# Redesigning a nanobody against a JmjC domain-containing protein

Target, a JmjC domain-containing protein from Sclerotinia nivalis: MHYWMEREIYTFTRILLTHALPGSISGWHMNNMGYVTVVLIQGNPGDFKLWPTAETGHLDKERQKEIWLDFGRSGAGWCPPLDVKIMVYELQSGDIMLMMPGAIHTPMTPTPCLLFGMTRP

Starting nanobody, numbered sequentially along its chain: QVQLAESGGGLVQPGGSLRLSCSASGGTFEIIYMGWYRQAPGKQRELVASIILIDGDRTNYADSVKGRFTISRDNVEKRVYLEMNNLKPEDTAVYYCNAFDIMGGYWGQGTQVTVSS

Folding the sequences together gives this model.
């Protein structure tokens, strides 16, 4: 079970505030195209988050397009094909991550934390 | 679908030792994370120890158990263990196993650990 709580601010920079329960997974999704997302994890010392990300850079451009179309049609039920590499990043409390536009990812929450996300043009 | 089963809980005197086991069965994807959590009466569930099972094992421990508890896995049997040494009354709780694969998160039903003189 997982859920997100988001809050939008009426500016050119979007601020995303999410809260996730321990043992939850967000499901595969993609942020807005054309924006780099800055992600900050806030929690107690020792708190961390896992960040599985679909890597397709090793595949040719035709295959990459197929995967993106398949994701767009499948949505939250998307299952990564076998030729997609899954990279799992570990984010500690206080870490900042830059996430490139179009990254397909599914955050996982071993410890209670708040996630602050800001979108930059 | 992944099912988790914990075992190894029980009653032990202060300074004693226990070994908890969590076995994972079912599911179509490899488990990438397993964690031991505990919940004492009136308290929130807290992470005790965890192991990330990709690109070599990476372990993490709560400060209250560092040096006393060790998480490990059995490559032959698909199990994760929590070795608990020098147990204290403060370690009394229900211990839960948690696991992720890339499609979901899963919990066991818990095993009681009681440290009492």
């Amino acid at each position: 079970m997982h859920y997100w709580m988001e809050r939008e601010i009426y500016t050119f920079t979007r601020i995303l505030l999410t809260h996730a329960l321990p043992g939850s997974i967000s499901g595969w999704h993609m942020n807005n195209m054309g924006y780099v997302t800055v992600v900050l994890i806030q929690g107690n010392p020792g708190d961390f988050k896992l960040w599985p990300t679909a890597e397709t850079g090793h595949l040719d451009k035709e295959r990459q397009k197929e995967i993106w179309l398949d994701f767009g049609r499948s949505g939250a039920g998307w299952c990564p094909p076998l030729d997609v590499k899954i990279m799992v990043y570990e984010l500690q409390s206080g870490d900042i991550m830059l996430m490139m536009p179009g990254a397909i990812h599914t955050p996982m929450t071993p410890t209670p934390c708040l996630l602050f996300g800001m979108t930059r043009p | 679908q992944v099912q988790l089963a914990e075992s190894g809980g029980g009653l032990v005197q202060p300074g004693g030792s226990l070994r908890l086991s969590c076995s994972a069965s079912g599911g179509t994807f490899e488990i990438i994370y397993m964690g031991w959590y505990r919940q004492a009466p009136g308290k929130q569930r807290e992470l005790v120890a965890s192991i990330i099972l990709i690109d070599g094992d990476r372990t993490n421990y709560a400060d209250s158990v560092k040096g006393r508890f060790t998480i490990s896995r059995d490559n032959v049997e698909k199990r994760v263990y929590l070795e608990m040494n020098n147990l204290k009354p403060e370690d009394t709780a229900v211990y839960y196993c948690n696991a992720f694969d890339i499609m979901g998160g899963y919990w066991g039903q818990g095993t009681q650990v009681t440290v009492s003189s």

All structures and binding effects described here are computed predictions, not laboratory measurements.

## Step 1: Ile52 to Phe, Arg58 to Leu, Asn98 to Tyr, Ile102 to Phe

These binder swaps are predicted to destabilize the complex severely, so the starting design remains the parent. In CDR2, Ile52 rested on target Leu50 and Glu90, and Arg58 formed a salt bridge with that glutamate. In CDR3, Asn98 grazed target Gly23, while Ile102 lay against target Trp28 and Pro80. The variant has no reliable pose. Lost charge pairing or added aromatic bulk could be responsible.

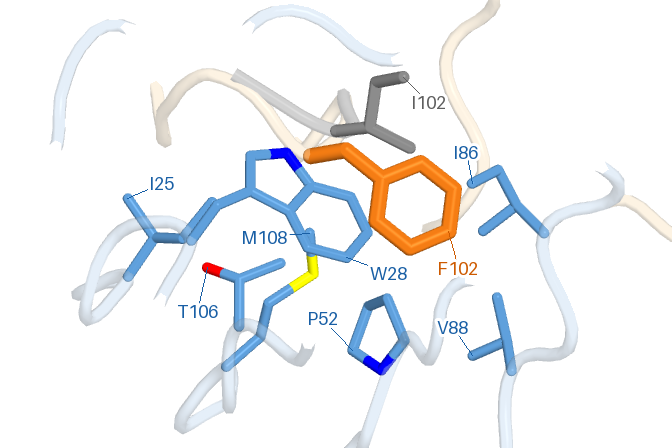
Ile102 to Phe, laid onto the earlier pose near target Trp28, Pro52 and Ile86, with the old side chain gray, the new one orange and target residues blue. In every panel, a dashed line is a polar contact in that particular model; the text counts only contacts that most of the models share.

## Step 2: Ser50 to Leu, Phe100 to Tyr, Gly105 to Leu

Predicted affinity is about unchanged, and the parent stays. The new CDR2 leucine reaches target Leu50 and Pro110, and Leu105 meets target Ile25. As the pose shifts, Tyr100 hydrogen-bonds to target Thr106 but abandons the phenylalanine's broad patch, including target Gly23, Met108 and Pro110. Gains and losses seem to cancel.

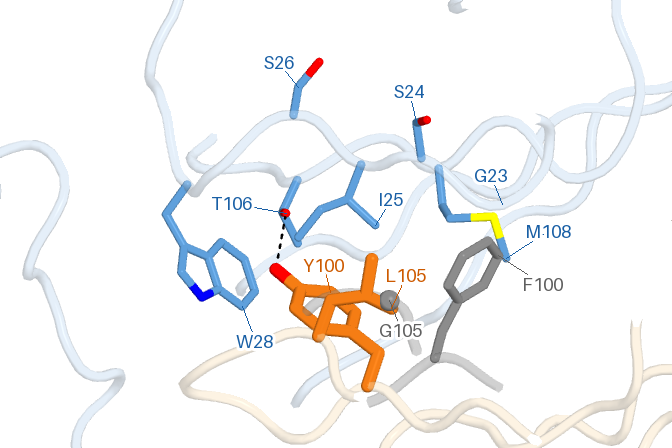
Phe100 to Tyr and Gly105 to Leu near target Ile25, Thr106 and Met108.

## Step 3: Asn98 to Ile

The calculation strongly disfavors this swap, and it is dropped. Asn98 only brushed target Gly23, yet isoleucine leaves no dependable pose. So faint a contact does not explain the result, though a polar amide may matter at the base of CDR3.

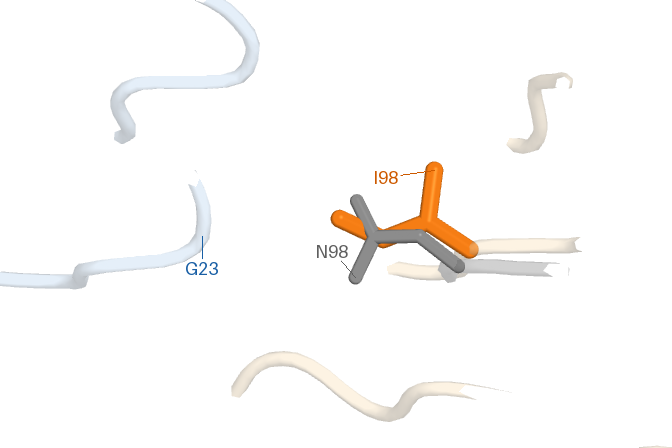
Asn98 to Ile beside target Gly23.

## Step 4: Ile32 to Leu

The predicted effect is neutral, leaving the parent in place. Both isomers at this CDR1 position lean on target Met108, as suits similarly sized hydrophobic side chains. Binder Phe100 merely trades target Leu50 for Ser24.

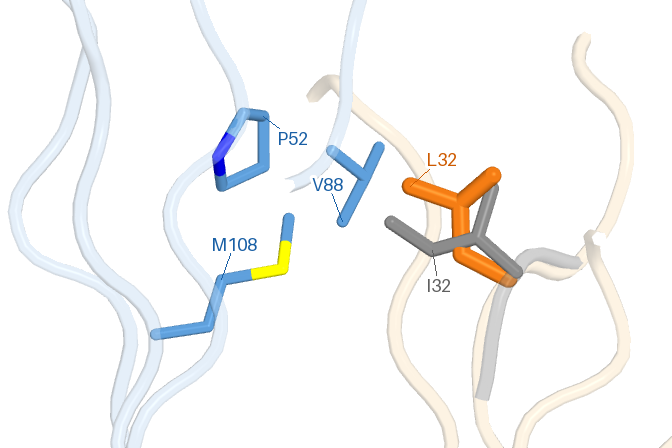
Ile32 to Leu near target Pro52, Val88 and Met108.

## Step 5: Phe100 to Trp

Predicted affinity falls, so the parent keeps phenylalanine. Tryptophan retains most of the old contacts and adds target Ser24 and Ile25, but leaves target Leu50. Framework Trp107 also loses target Gly23. The larger ring may fit this space less comfortably despite touching more residues.

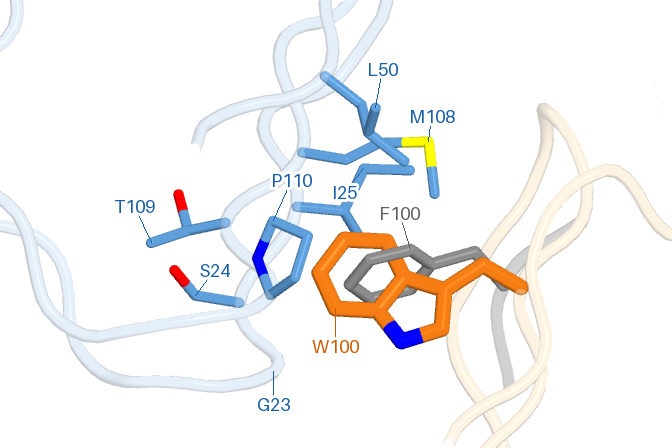
Phe100 to Trp among target Gly23, Ser24, Ile25, Leu50 and Met108.

## Step 6: Ile32 to Leu, Tyr33 to Phe, Ile52 to Leu, Phe100 to Leu

This combination is predicted to stabilize the complex and becomes the parent. Leu32 keeps target Met108. CDR1's Phe33 covers target Phe48, Leu50 and Pro110 as tyrosine did, without bringing a hydroxyl to that nonpolar patch. Leu52 keeps target Leu50 but leaves Glu90, and Leu100 settles for target Ser24 and Met108.

Binder Asn98 now hydrogen-bonds to the backbone of target Gly23, and binder Met103 reaches target Cys79. Smaller side chains may permit a closer approach, but no single swap can claim the gain.

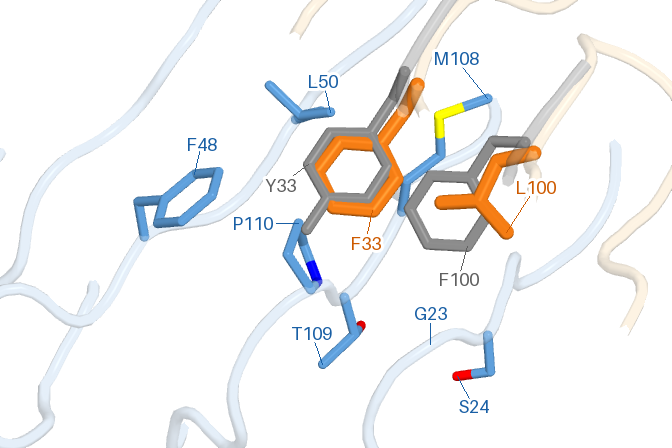
Phe100 to Leu and Tyr33 to Phe near target Ser24, Phe48, Leu50, Met108 and Pro110.

## Step 7: Phe29 to Ala, Leu32 to Phe, Asn98 to Asp, Leu100 to Phe

The predicted effect is negative, and the swaps are discarded. Phe32 adds target Pro52 and Val88, and Phe100 spreads over a wider patch. However, Ala29 in CDR1 gives up target Cys79, and Asp98 loses the bond to target Gly23. Aspartate lacks asparagine's hydrogen-bond donor, which may explain that loss.

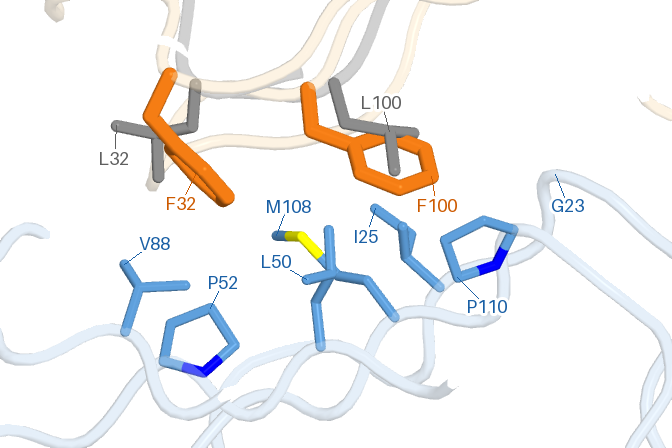
Leu100 to Phe and Leu32 to Phe near target Gly23, Pro52, Val88 and Met108.

## Step 8: Leu32 to Glu, Leu52 to Phe, Asp101 to Phe

The calculation disfavors this set, so the parent stands. Glu32 lets go of target Met108, plausibly because a charge suits that greasy surface poorly. Phe52 adds target Val88, while CDR3's Phe101 remains as peripheral as aspartate was. Binder Phe29 and Ile102 also lose target Cys79 and Pro80, respectively.

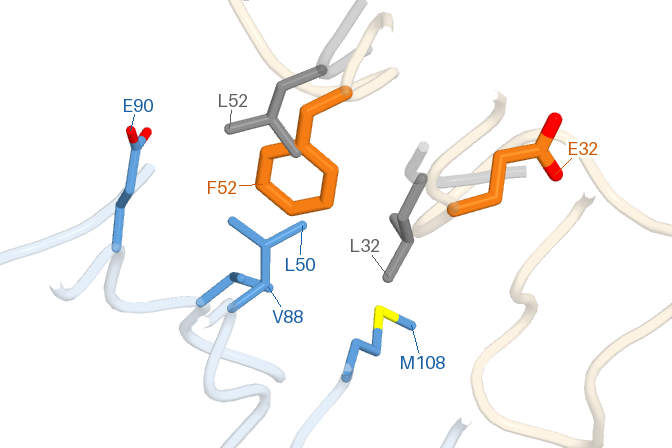
Leu52 to Phe and Leu32 to Glu near target Leu50, Val88, Glu90 and Met108.

## Step 9: Ile102 to Asn

Predicted affinity rises, and Asn102 enters the parent. Isoleucine lay against target Trp28, Pro80 and Ile86, with its backbone hydrogen-bonded to Trp28. Asparagine instead bonds to the backbone of target Trp78. The pose shifts, bringing binder Phe29 onto target Gly77, Phe33 onto target Met108 and Leu52 onto target Val88. The benefit may come from this reseating as much as from the new bond.

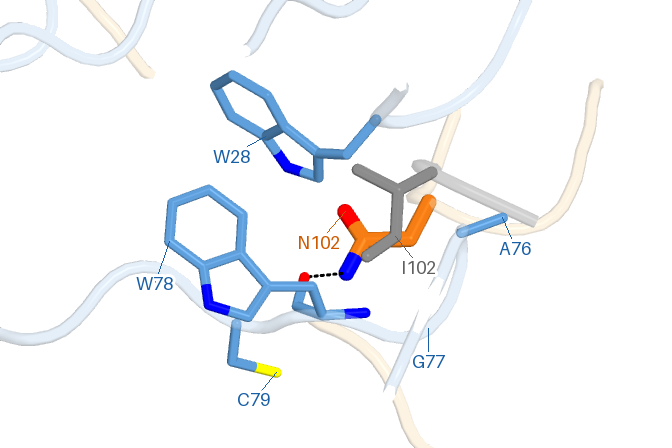
Ile102 to Asn near target Trp28, Gly77 and Trp78, with the old binder laid onto the new pose.

## Step 10: Asp101 to Met

Predicted affinity drops sharply, and aspartate is retained. It only skimmed target Ile25, and methionine finds no lasting partner. Yet the pose moves, pulling binder Phe29 off target Gly77 and Cys79, and binder Leu32 off target Met108. Asp101 may act indirectly by shaping CDR3.

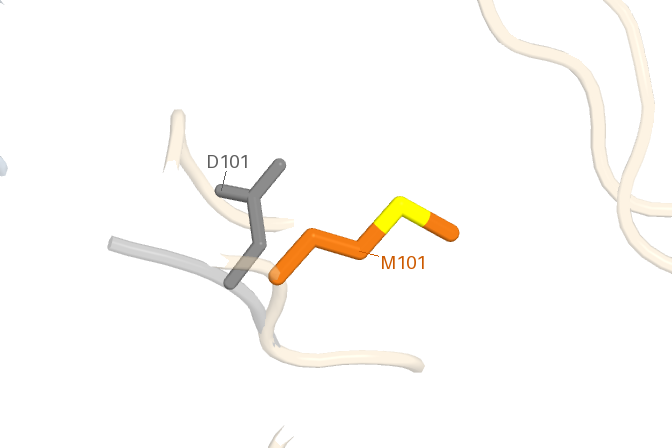
Asp101 to Met, with the old binder laid onto the new pose and no target residue close enough to draw.

## Step 11: Gly56 to Ser

The calculation is essentially indifferent, and the parent keeps glycine. Neither residue at this CDR2 position steadily touches the target, which probably explains the tolerance.

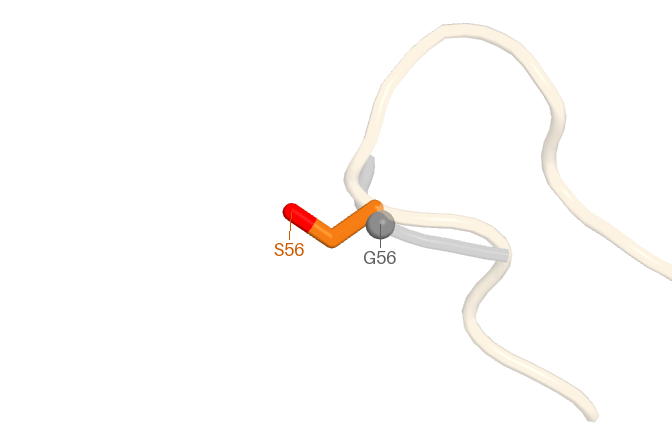
Gly56 to Ser, with no target residue close enough to draw.

## Step 12: Ser50 to Thr, Asp55 to Trp, Asp101 to Leu

The predicted effect is strongly negative, and nothing is kept. Ser50 and Asp101 had marginal contacts, while Asp55 in CDR2 rested on target Val88. No trustworthy pose emerges. Tryptophan may crowd that target strand, although losing Asp101 was already costly by itself in step 10.

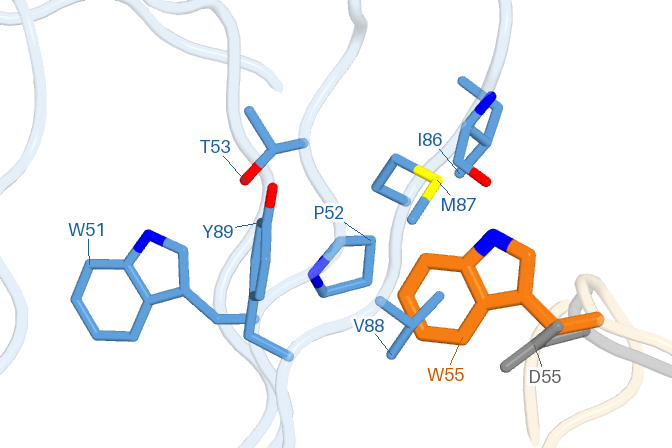
Asp55 to Trp, laid onto the earlier pose near target Ile86, Met87 and Val88.

## Step 13: Leu52 to Thr, Leu100 to Phe, Gly104 to Thr

These swaps are predicted to destabilize the complex greatly and are set aside. Leu52 spanned target Leu50, Val88 and Met108, whereas the shorter, more polar threonine hardly reaches the first two. Phe100 adds target Gly23, and CDR3's Thr104 stays marginal, as glycine was. Binder Asn102 also trades its bond to target Trp78 for one to Trp28. Thinner hydrophobic packing at position 52 is one plausible cause.

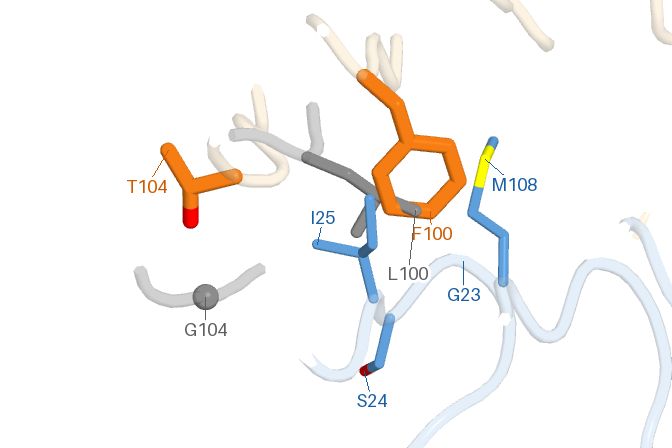
Leu100 to Phe and Gly104 to Thr near target Gly23, Ser24, Ile25 and Met108.

## Step 14: Leu52 to Ile, Leu100 to Ile, Asn102 to Ile

Predicted affinity falls steeply, so the parent is unchanged. Ile52 keeps only target Leu50, though Ile100 adds target Gly23. Ile102 touches target Trp28 but forfeits the Trp78 bond, and binder Arg58 loses its salt bridge to target Glu90. Isoleucine branches closer to the backbone than leucine, so shape may matter at 52 and 100.

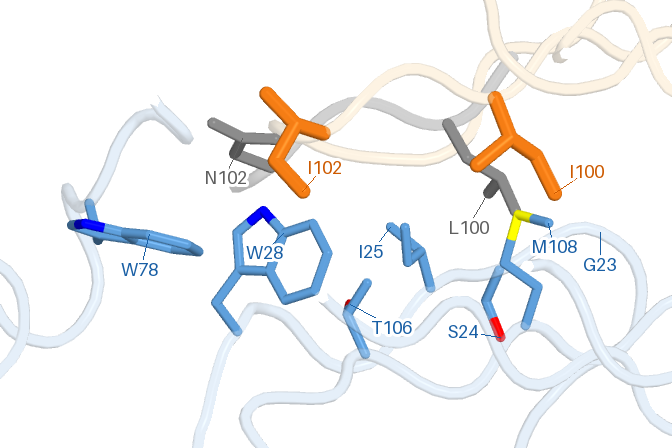
Leu100 to Ile and Asn102 to Ile near target Ile25, Trp28, Trp78 and Met108.

## Step 15: Phe29 to Gln, Leu52 to Tyr, Leu100 to Val, Gly105 to Ser

The calculation heavily disfavors this variant, which is dropped. It replaces the ring on target Gly77 and Cys79 and both swapped leucines on target Met108, along with a peripheral glycine. Disturbing several hydrophobic contacts together may be too much, but without a credible pose the cause stays uncertain.

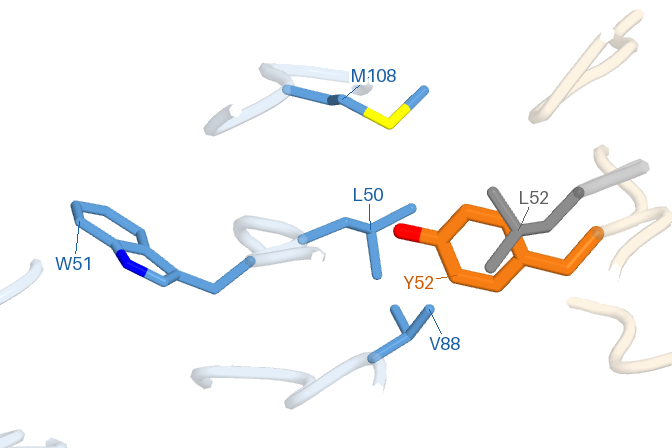
Leu52 to Tyr near target Leu50, Val88 and Met108.

## Step 16: Phe29 to Tyr, Leu32 to Ile, Leu100 to Pro

A large loss of affinity is predicted, and the parent remains. The binder adopts a different pose, where Tyr29 lacks a steady partner and Ile32 adds target Pro52. Pro100 leaves target Ser24, Ile25 and Met108 for Thr109 and Pro110. Proline's rigid backbone may redirect CDR3.

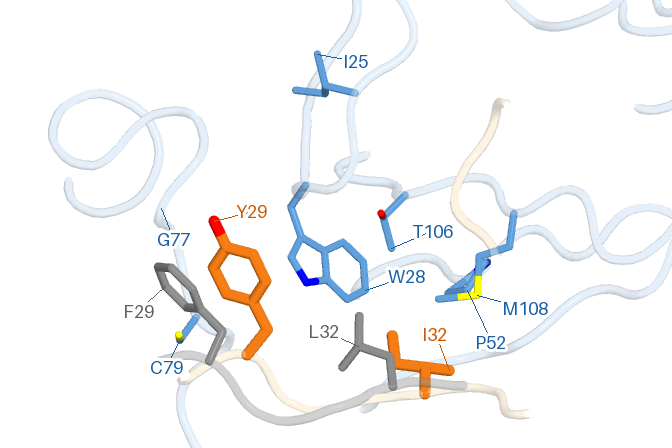
Leu32 to Ile and Phe29 to Tyr near target Pro52, Gly77, Cys79 and Met108.

## Step 17: Phe33 to Tyr

This reversion is predicted to destabilize the complex badly, so Phe33 stays. Its ring sat among target Leu50, Met108 and Pro110, and adding a hydroxyl leaves no convincing pose. The starting design accommodated tyrosine, so the penalty seems specific to this parent's fit, which may bury the hydroxyl without a partner.

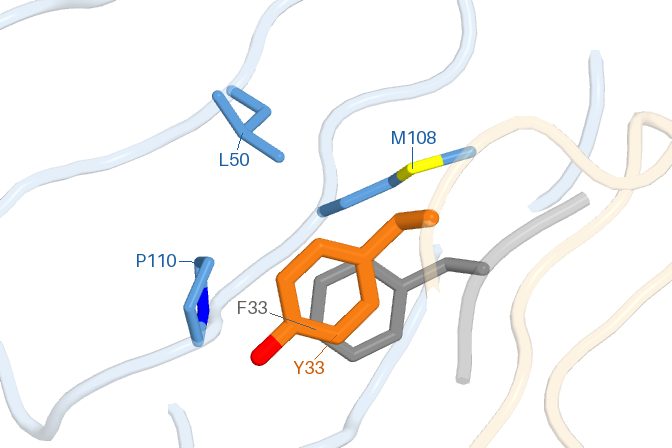
Phe33 to Tyr among target Leu50, Met108 and Pro110.

## Step 18: Glu30 to Arg, Gly56 to Ser, Asn102 to Ile

The calculation favors this trio, and it is carried forward. Glu30 in CDR1 had no steady partner, but the longer arginine hydrogen-bonds to the backbone of target Ile86. Ser56 stays clear of the target. Ile102 trades target Trp78 for Trp28 and Pro52, regaining its backbone bond to Trp28. In the shifted pose, binder Leu32 gains target Pro52 and Val88, while binder Phe33 exchanges target Leu50 and Met108 for Phe48.

Earlier single swaps found Ser56 neutral and Asn102 preferable to isoleucine, so Arg30 is a likely contributor, though it is never tested alone.

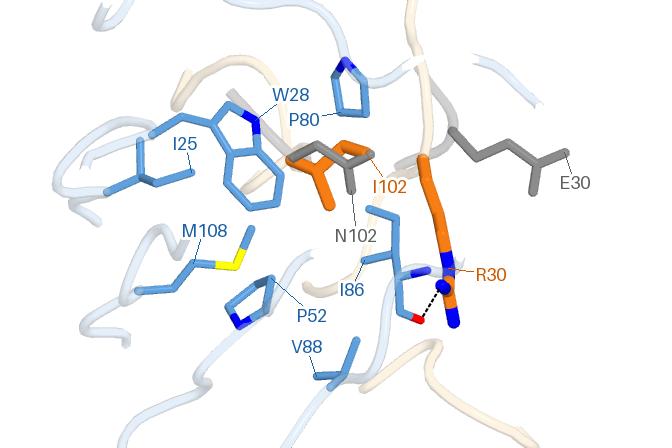
Asn102 to Ile and Glu30 to Arg near target Trp28, Pro52 and Ile86, with the old binder laid onto the new pose.

## The final design

Step 18 gives the best design overall, with a confidently modelled interface and much higher predicted affinity than the start: QVQLAESGGGLVQPGGSLRLSCSASGGTFRILFMGWYRQAPGKQRELVASILLIDSDRTNYADSVKGRFTISRDNVEKRVYLEMNNLKPEDTAVYYCNALDIMGGYWGQGTQVTVSS

It differs from the starting nanobody by Arg30, Leu32, Phe33, Leu52, Ser56 and Leu100.

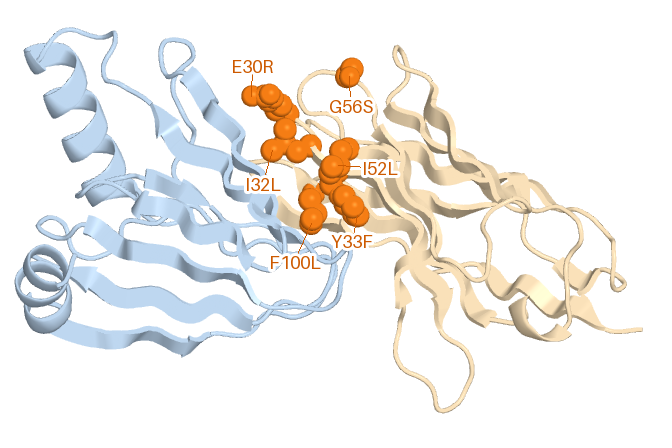
The whole final complex, with the target pale blue, the binder pale orange and side chains that differ from the start as orange spheres.

## What this target wants from a binder

The predictions favor closely fitted hydrophobic side chains over target Phe48, Leu50, Pro52, Val88, Met108 and Pro110. The binder supplies leucines at 32, 52 and 100, an aromatic ring without a hydroxyl at 33, and Ile54. Binder Phe29 and Met103 cover target Cys79, while framework Leu47 and Trp107 meet target Thr111 and Gly23.

The favored polar contacts mostly address the target's backbone: binder Arg30 to Ile86, Tyr37 to Pro110 and Asn98 to Gly23. Binder Arg58 adds a salt bridge to target Glu90. Position 102 depends on its setting, with asparagine favored as a lone swap and isoleucine present alongside Arg30.

Single swaps argue against Trp100, Ile98, Met101 and, in the refined interface, Tyr33. Combined swaps cast weaker suspicion on charge at 32 and on replacing Phe29, Leu52 or Leu100. Extra bulk is no dependable route to higher predicted affinity, and even residues that hardly touch the target, such as Asp101, can be worth preserving.